A phenylalanine sits on a helix of a response regulator from Nibrella saemangeumensis, its oily ring right next door to a charged aspartate. That mixed surface is the target of the nanobody we follow here.

The target, possibly a single domain of the protein: MSSIRNSLIYIVDDHHPDRQLLLYELEKQCTNCHIIGFVSGSSLFSILQDTSRHRLPNLILLSLHMQGVDGPAILDFIKTNPVFRRIPVIIMAHRASPEEVMLSYDKGSTAFMNKPQSAAQAETMVAVINHYWLDVAELPMGYK

The starting nanobody: EVQLVESGGGLVQAGGSLRLSCVASGITVSTDILAWYRQPPGNERDWVATIYKERINYADSVKGRFTVSRDNAKNTLYLQMNSLEPEDTATYYCWDLMSNIWGQGTLVTVSS

Here is the predicted structure of the unmutated complex.
């Protein structure tokens, strides 16, 4: 039974309401999770590159559309890095073209999900993430 | 050691053009995530554009007027600025995501 795992989850989204909605629902539904929110690619990579940290996230939830360094660039950079490439990355967007979805999978996203537009949708989305990605799925050990 | 050195700033009249250069060492401009930022006098740094491989993204305020390019042989990033406006007056910085290193900046002044 994998329900006792201590999962480390990163949320990367420069849109505060979207980030906080997911953070709240994950904290509510996942009792053995540690969730860290990041507003930018710069803040994310500052933590990932910290040589004093040996723990990597077990899962990254990454917004597709962000100012500055966008989701596709961050995804590709993670997936071409020999240390970070094993981290599962779920891409999220309010609206994405079929071409954007296809590109995300080409660049190695683990999944693509629509961002919730309500508390009810967020509850459902997080329930799916919690049951499949954090309980049923066997994820790589989150160490460098 | 990562170093980024911007150049090409100066005084230009509104409607004019200017090309900035950012010479990089310790990183490879063709494979890193690089960006141009600008800091207007007395204000915070604002994002201008990002380049990563074939992907180039621009801030709405500069889209259509500014163009990012690079010369891989010279390990140099460029910012071509056309149709300059007084609001473009700022110190322009080159930034590398991976190292989180900034250049020293190059001042662009657009006179009305």
């Amino acid at each position: 039974m994998s329900s006792i795992r201590n999962s480390l989850i990163y949320i990367v989204d420069d849109h505060h309401p979207d980030r906080q909605l997911l953070l709240y629902e994950l904290e509510k539904q996942c009792t053995n999770c540690h969730i860290i929110g990041f507003v930018s690619g710069s803040s994310l990579f500052s933590i990932l590159q910290d040589t004093s940290r040996h723990r990597l996230p077990n899962l990254i939830l990454l917004s597709l559309h962000m100012q500055g360094v966008d989701g596709p660039a961050i995804l590709d950079f993670i997936k071409t890095n020999p240390v970070f490439r094993r981290i599962p990355v779920i891409i999220m967007a309010h609206r994405a073209s079929p071409e954007e979805v296809m590109l995300s999978y080409d660049k190695g996203s683990t999944a693509f999900m629509n961002k919730p537009q309500s508390a009810a949708q967020a509850e459902t989305m997080v329930a799916v993430i919690n049951h499949y990605w954090l309980d049923v799925a066997e994820l790589p050990m989150g160490y460098k | 050691e990562v170093q980024l050195v911007e150049s090409g700033g100066g005084l230009v009249q509104a409607g004019g053009s200017l090309r900035l250069s950012c010479v990089a060492s310790g990183i490879t401009v063709s494979t890193d995530i690089l960006a141009w930022y600008r800091q207007p006098p007395g204000n915070e740094r604002d994002w201008v554009a990002t380049i990563y491989k074939e992907r180039i993204n621009y801030a709405d305020s500069v889209k259509g007027r500014f163009t990012v390019s690079r010369d891989n042989a010279k390990n140099t990033l460029y910012l071509q600025m056309n149709s300059l406006e007084p609001e473009d007056t700022a110190t322009y910085y080159c930034w590398d995501l991976m190292s989180n290193i900034w250049g020293q900046g190059t001042l662009v002044t657009v006179s009305s």

Every structure and outcome below is computed, and none comes from an assay. Substitutions are always in the binder, and each candidate is built on and compared with the working design, the best one so far.

Problem: Binder Y52, in CDR2, lies against target A73, D76 and F77 and hydrogen-bonds to D76. W95, in CDR3, touches target S42 and V69. Is binding preserved in the Y52W+W95Q candidate?

Solution: No, predicted binding is sharply reduced, and no reliable pose emerges. Losing the tyrosine's hydroxyl or the large ring at 95 could each be responsible.

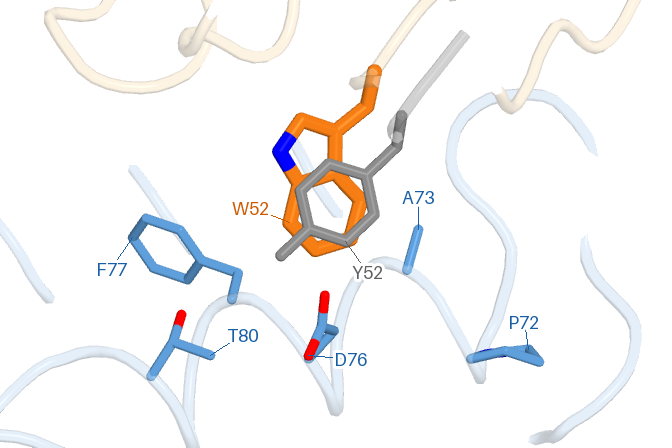
Y52W beside target P72, A73, D76, F77 and T80, with the old side chain gray, the new one orange and target residues blue. Dashes in these pictures mark polar contacts in a single prediction; the discussion ignores those that don't recur across predictions.

Problem: Binder D32, in CDR1, grazes target F77, while R55, in CDR2, forms a salt bridge with target D70 and rests on P72. What would you expect from D32V+R55V?

Solution: Expect much weaker binding. The nanobody cannot be placed with confidence. Valine cannot keep the salt bridge, which may matter, but the two substitutions are not separated.

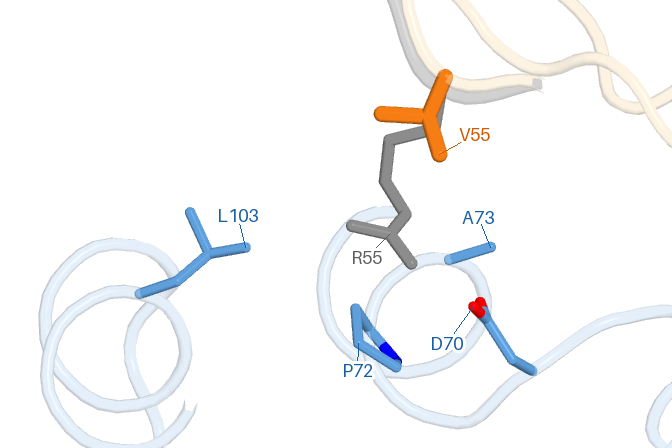
R55V near target D70, P72, A73 and L103.

Problem: Binder T50, in CDR2, hydrogen-bonds to the backbone of target G68. Does T50H reduce the binder's hold?

Solution: Yes, the predicted hold is greatly reduced, with no dependable pose. A histidine ring may be too bulky this close to the target's loop.

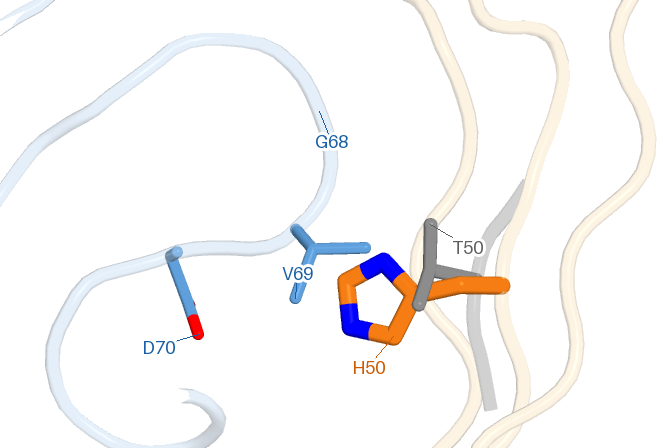
T50H beside target G68, V69 and D70.

Problem: Binder A59, in CDR2, has no lasting target contact. M98, in CDR3, touches target Q49 and F77, and its backbone hydrogen-bonds to Q49. Does A59S+M98Y weaken the interaction?

Solution: No, the modelled interaction tightens, and both substitutions enter the working design. Y98 keeps the old contacts and adds target F45, while S59 stays unengaged. An aromatic ring meeting two phenylalanines is the likelier explanation, though neither change is tested alone.

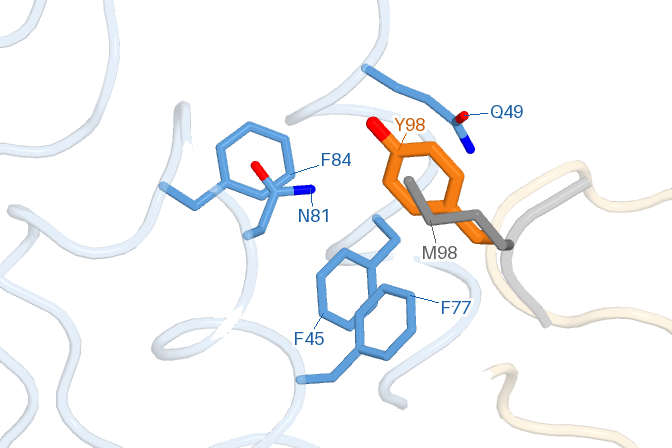
M98Y among target F45, Q49, F77, N81 and F84.

Problem: Binder Y52 retains its contacts and now also hydrogen-bonds to the backbone of target F77. L97, in CDR3, nestles against target G41, S42, F45 and V69. Y52N+L97V: good idea or bad idea?

Solution: Bad idea; predicted binding drops steeply, leaving no trustworthy pose. Both side chains shrink, so either may fall short of the surface it covered.

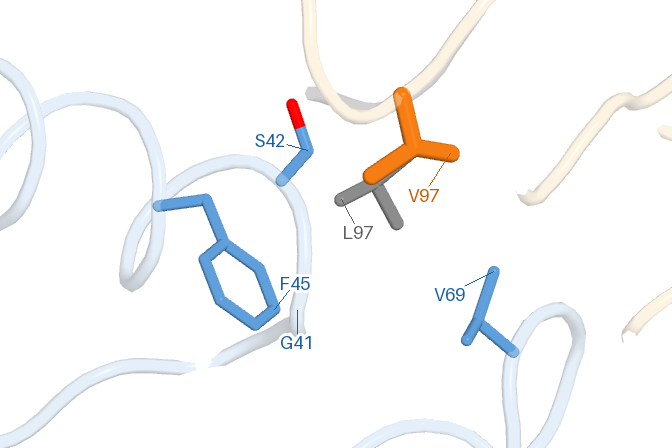
L97V, laid onto the earlier design's pose, with target G41, S42, F45 and V69.

Problem: Binder T28, in CDR1, makes no consistent contact with the target. Is binding preserved with T28D?

Solution: Preserved and improved, in the prediction, so D28 joins the working design. It makes no consistent contact either, and the contacts do not explain the gain.

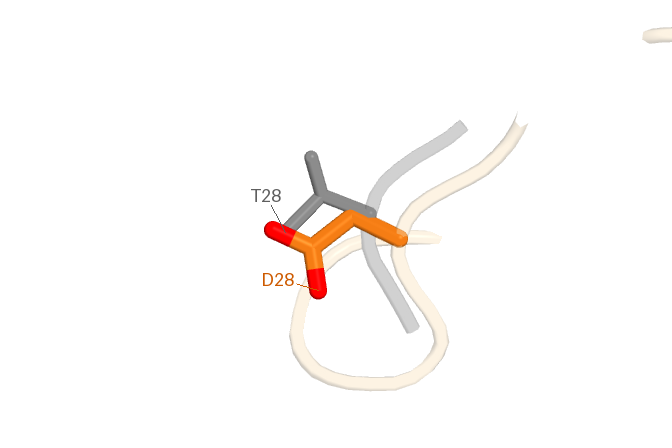
T28D, with no target residue near enough to draw.

Problem: Binder R55 pairs with target D70 and touches P72, L97 meets target G41, F45 and V69, and S99, in CDR3, has no regular partner. What would you expect from R55Y+L97E+S99N?

Solution: Expect far weaker binding. Y55 lies along target P72, A73 and D76 and hydrogen-bonds to K107, while N99 stays free. E97 hydrogen-bonds to target S42 but leaves F45 and V69, and binder I33 shifts from target A73 and F77 to F45. A charge in that nonpolar patch is a plausible culprit.

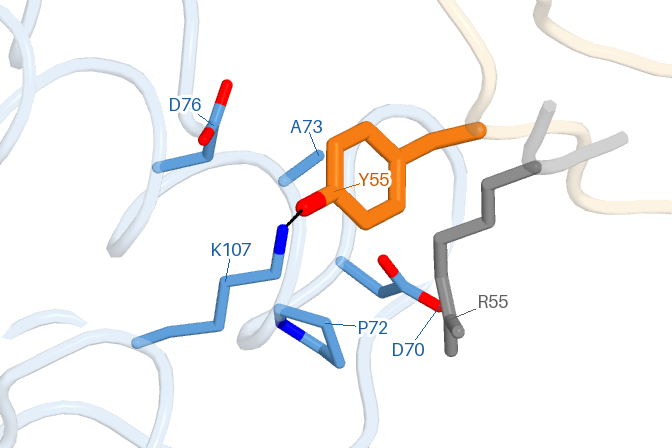
R55Y near target D70, P72, A73, D76 and K107.

Problem: Binder L97 still sits against target G41, F45 and V69 in the working design. Does L97E alone loosen the hold?

Solution: Yes, the computed hold is far weaker, and the pose becomes uncertain. This substitution is enough to do the damage, probably because glutamate must shed water with no positive charge nearby to compensate.

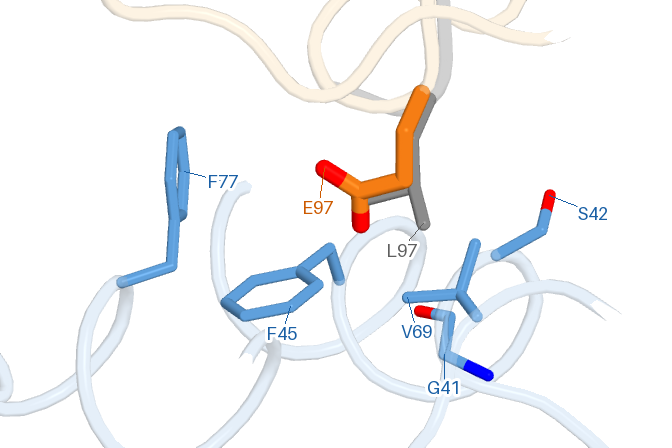
L97E, laid onto the earlier design's pose, with target G41, S42, F45, V69 and F77.

Problem: Binder R55 engages target D70 and P72, W95 touches target S42 and V69, and S99 has no regular partner. Does R55Y+W95H+S99N weaken the interaction?

Solution: No, the predicted interaction tightens, and all three are carried forward. Y55 trades the salt bridge for contact with target P72, A73 and D76, plus a hydrogen bond to D76. H95 has no stable contact, and N99 only brushes target Q49. Binder Y52 moves its hydrogen bond from target D76 to T80, and T50 loses its bond to target G68. A flat ring along the helix may repay the losses.

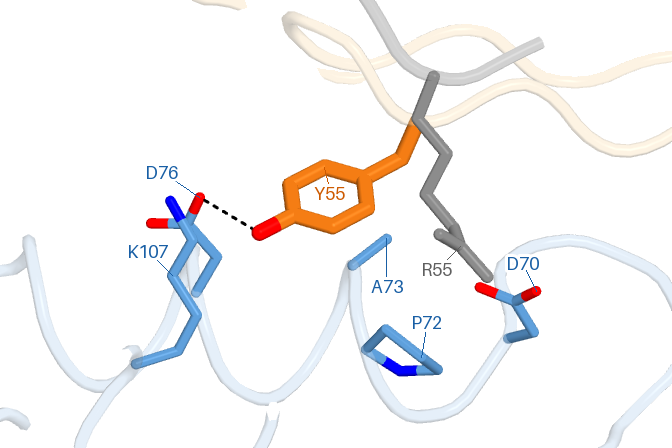
R55Y with target D70, P72, A73, D76 and K107.

Problem: Binder Y55 covers target P72, A73 and D76, S59 skims target Q67, and Y98 reaches target F45, Q49, F77 and now F84. Y55R+S59A+Y98M restores three original residues: good idea or bad idea?

Solution: Bad idea; modelled binding falls a long way. R55 regains its salt bridge to target D70, but M98 touches only target F77, and A59 has no partner. Binder Y52 also loses target F77 and T80. Thinner coverage of the phenylalanines probably contributes.

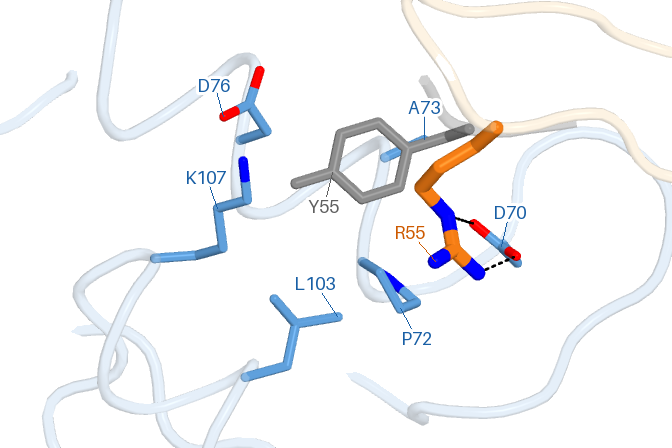
Y55R near target D70, P72, A73, D76 and K107.

Problem: Binder L97 now rests only on target V69. Is binding preserved with L97F?

Solution: No, predicted binding is much reduced. F97 touches target S42 as well as V69, but binder I33 loses V69, and the hydrogen bonds from Y52 to target T80 and Y55 to target D76 disappear, with Y52 returning to D76. The larger ring seems to nudge its neighbors out of position.

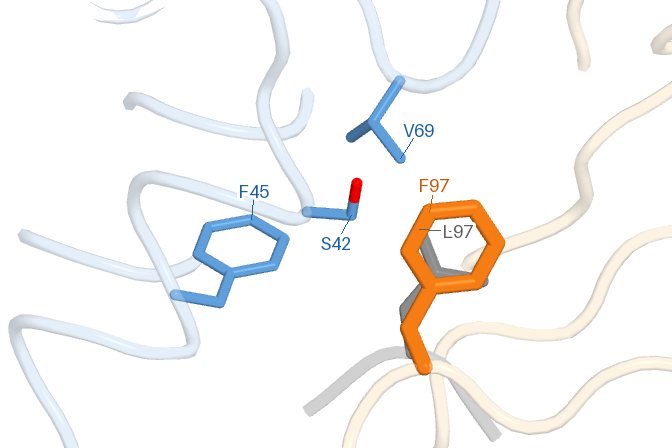
L97F beside target S42, F45 and V69.

Problem: Binder Y55 lies on target P72, A73 and D76 and hydrogen-bonds to D76. What would you expect from Y55R by itself?

Solution: Expect weaker binding, though the loss is smaller than with the triple reversal. R55 pairs with target D70 and touches P72 and A73, but not D76. Binder Y52 swaps its bond to target T80 for bonds to D76 and the F77 backbone, and binder N57 loses its bonds to the backbones of target M66 and G68. Tyrosine thus earns its place, perhaps partly by supporting those neighbors.

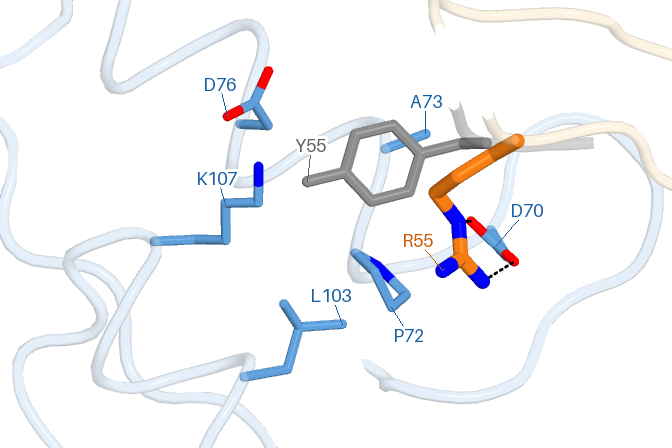
Y55R with target D70, P72, A73, D76, L103 and K107.

Problem: Binder Y52 presses against target A73, D76 and F77 and hydrogen-bonds to T80. Does Y52F reduce the hold?

Solution: Yes, the predicted hold is drastically reduced. F52 touches the same three residues but cannot make the hydrogen bond. Since only the hydroxyl is removed, that polar group appears crucial.

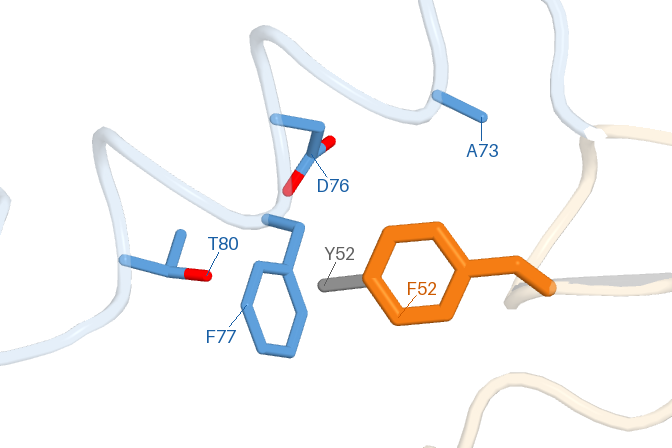
Y52F beside target A73, D76, F77 and T80.

Problem: Binder I33, in CDR1, fits against target F45, V69 and F77. Does I33T weaken the interaction?

Solution: Yes, it greatly weakens the modelled interaction. T33 only grazes target F45 and V69. Binder Y98 loses target F84, and binder K53 replaces Y52 in bonding to target T80. Threonine is probably too small and polar for this oily patch.

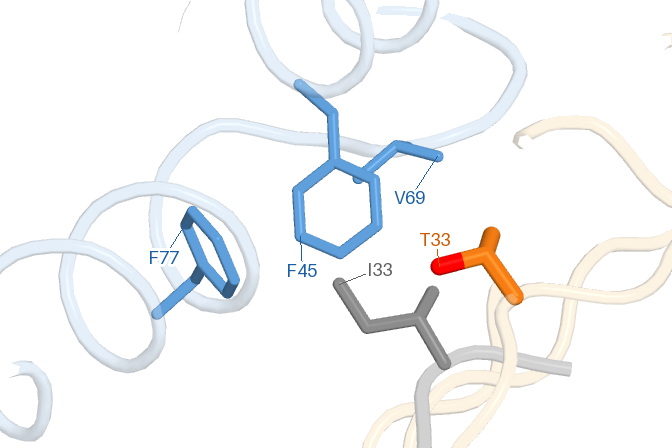
I33T among target F45, V69 and F77.

Problem: Binder E54, in CDR2, forms a salt bridge with target K107 but sits near the like-charged D76. Y55 covers target P72, A73 and D76, and L97 touches target V69. E54Q+Y55V+L97G: good idea or bad idea?

Solution: Bad idea; predicted binding plunges, and the nanobody adopts a different pose. Q54 hydrogen-bonds to target Y24, V55 touches Y24 and bonds through its backbone to target Q20, and G97 skims target D18 and H94. Removing several supports at once likely outweighs any relief from charge repulsion.

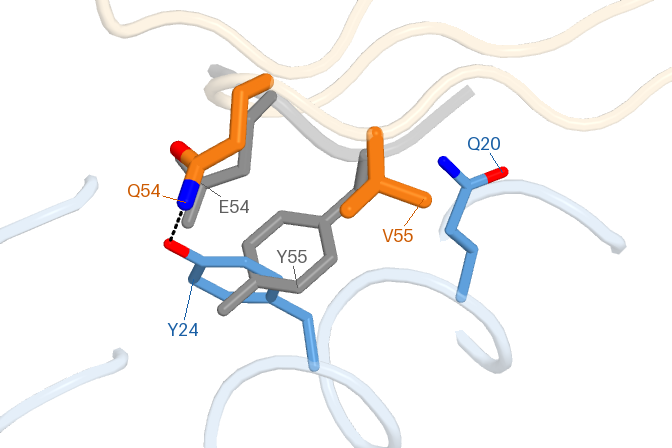
Y55V and E54Q near target Q20 and Y24, with the old binder laid onto the new pose.

The best design overall carries T28D+R55Y+A59S+W95H+M98Y+S99N. It is predicted to bind far better than the start, with a confidently modelled interface.

Its sequence: EVQLVESGGGLVQAGGSLRLSCVASGIDVSTDILAWYRQPPGNERDWVATIYKEYINYSDSVKGRFTVSRDNAKNTLYLQMNSLEPEDTATYYCHDLYNNIWGQGTLVTVSS

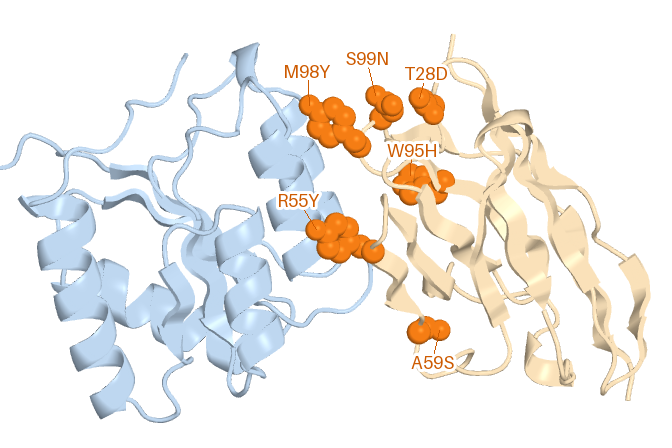
The final complex, target pale blue and binder pale orange, with side chains that differ from the start as orange spheres.

So what does this target want? The predictions favor nonpolar cover for its F45, V69 and F77, supplied by binder I33, L97 and an aromatic Y98. Along the target helix from P72 to T80, they favor tyrosines at binder positions 52 and 55, each offering a ring for packing and a hydroxyl for hydrogen bonding. Around these, binder K53 and E54 pair with target D76 and K107, and W47, T50 and N57 meet the target's M66 to V69 loop, though of these five only T50 is tested alone.

The predictions argue against threonine at 33, a bulky histidine at 50, losing the hydroxyl at 52, returning to arginine at 55, and putting either a negative charge or a large ring at 97.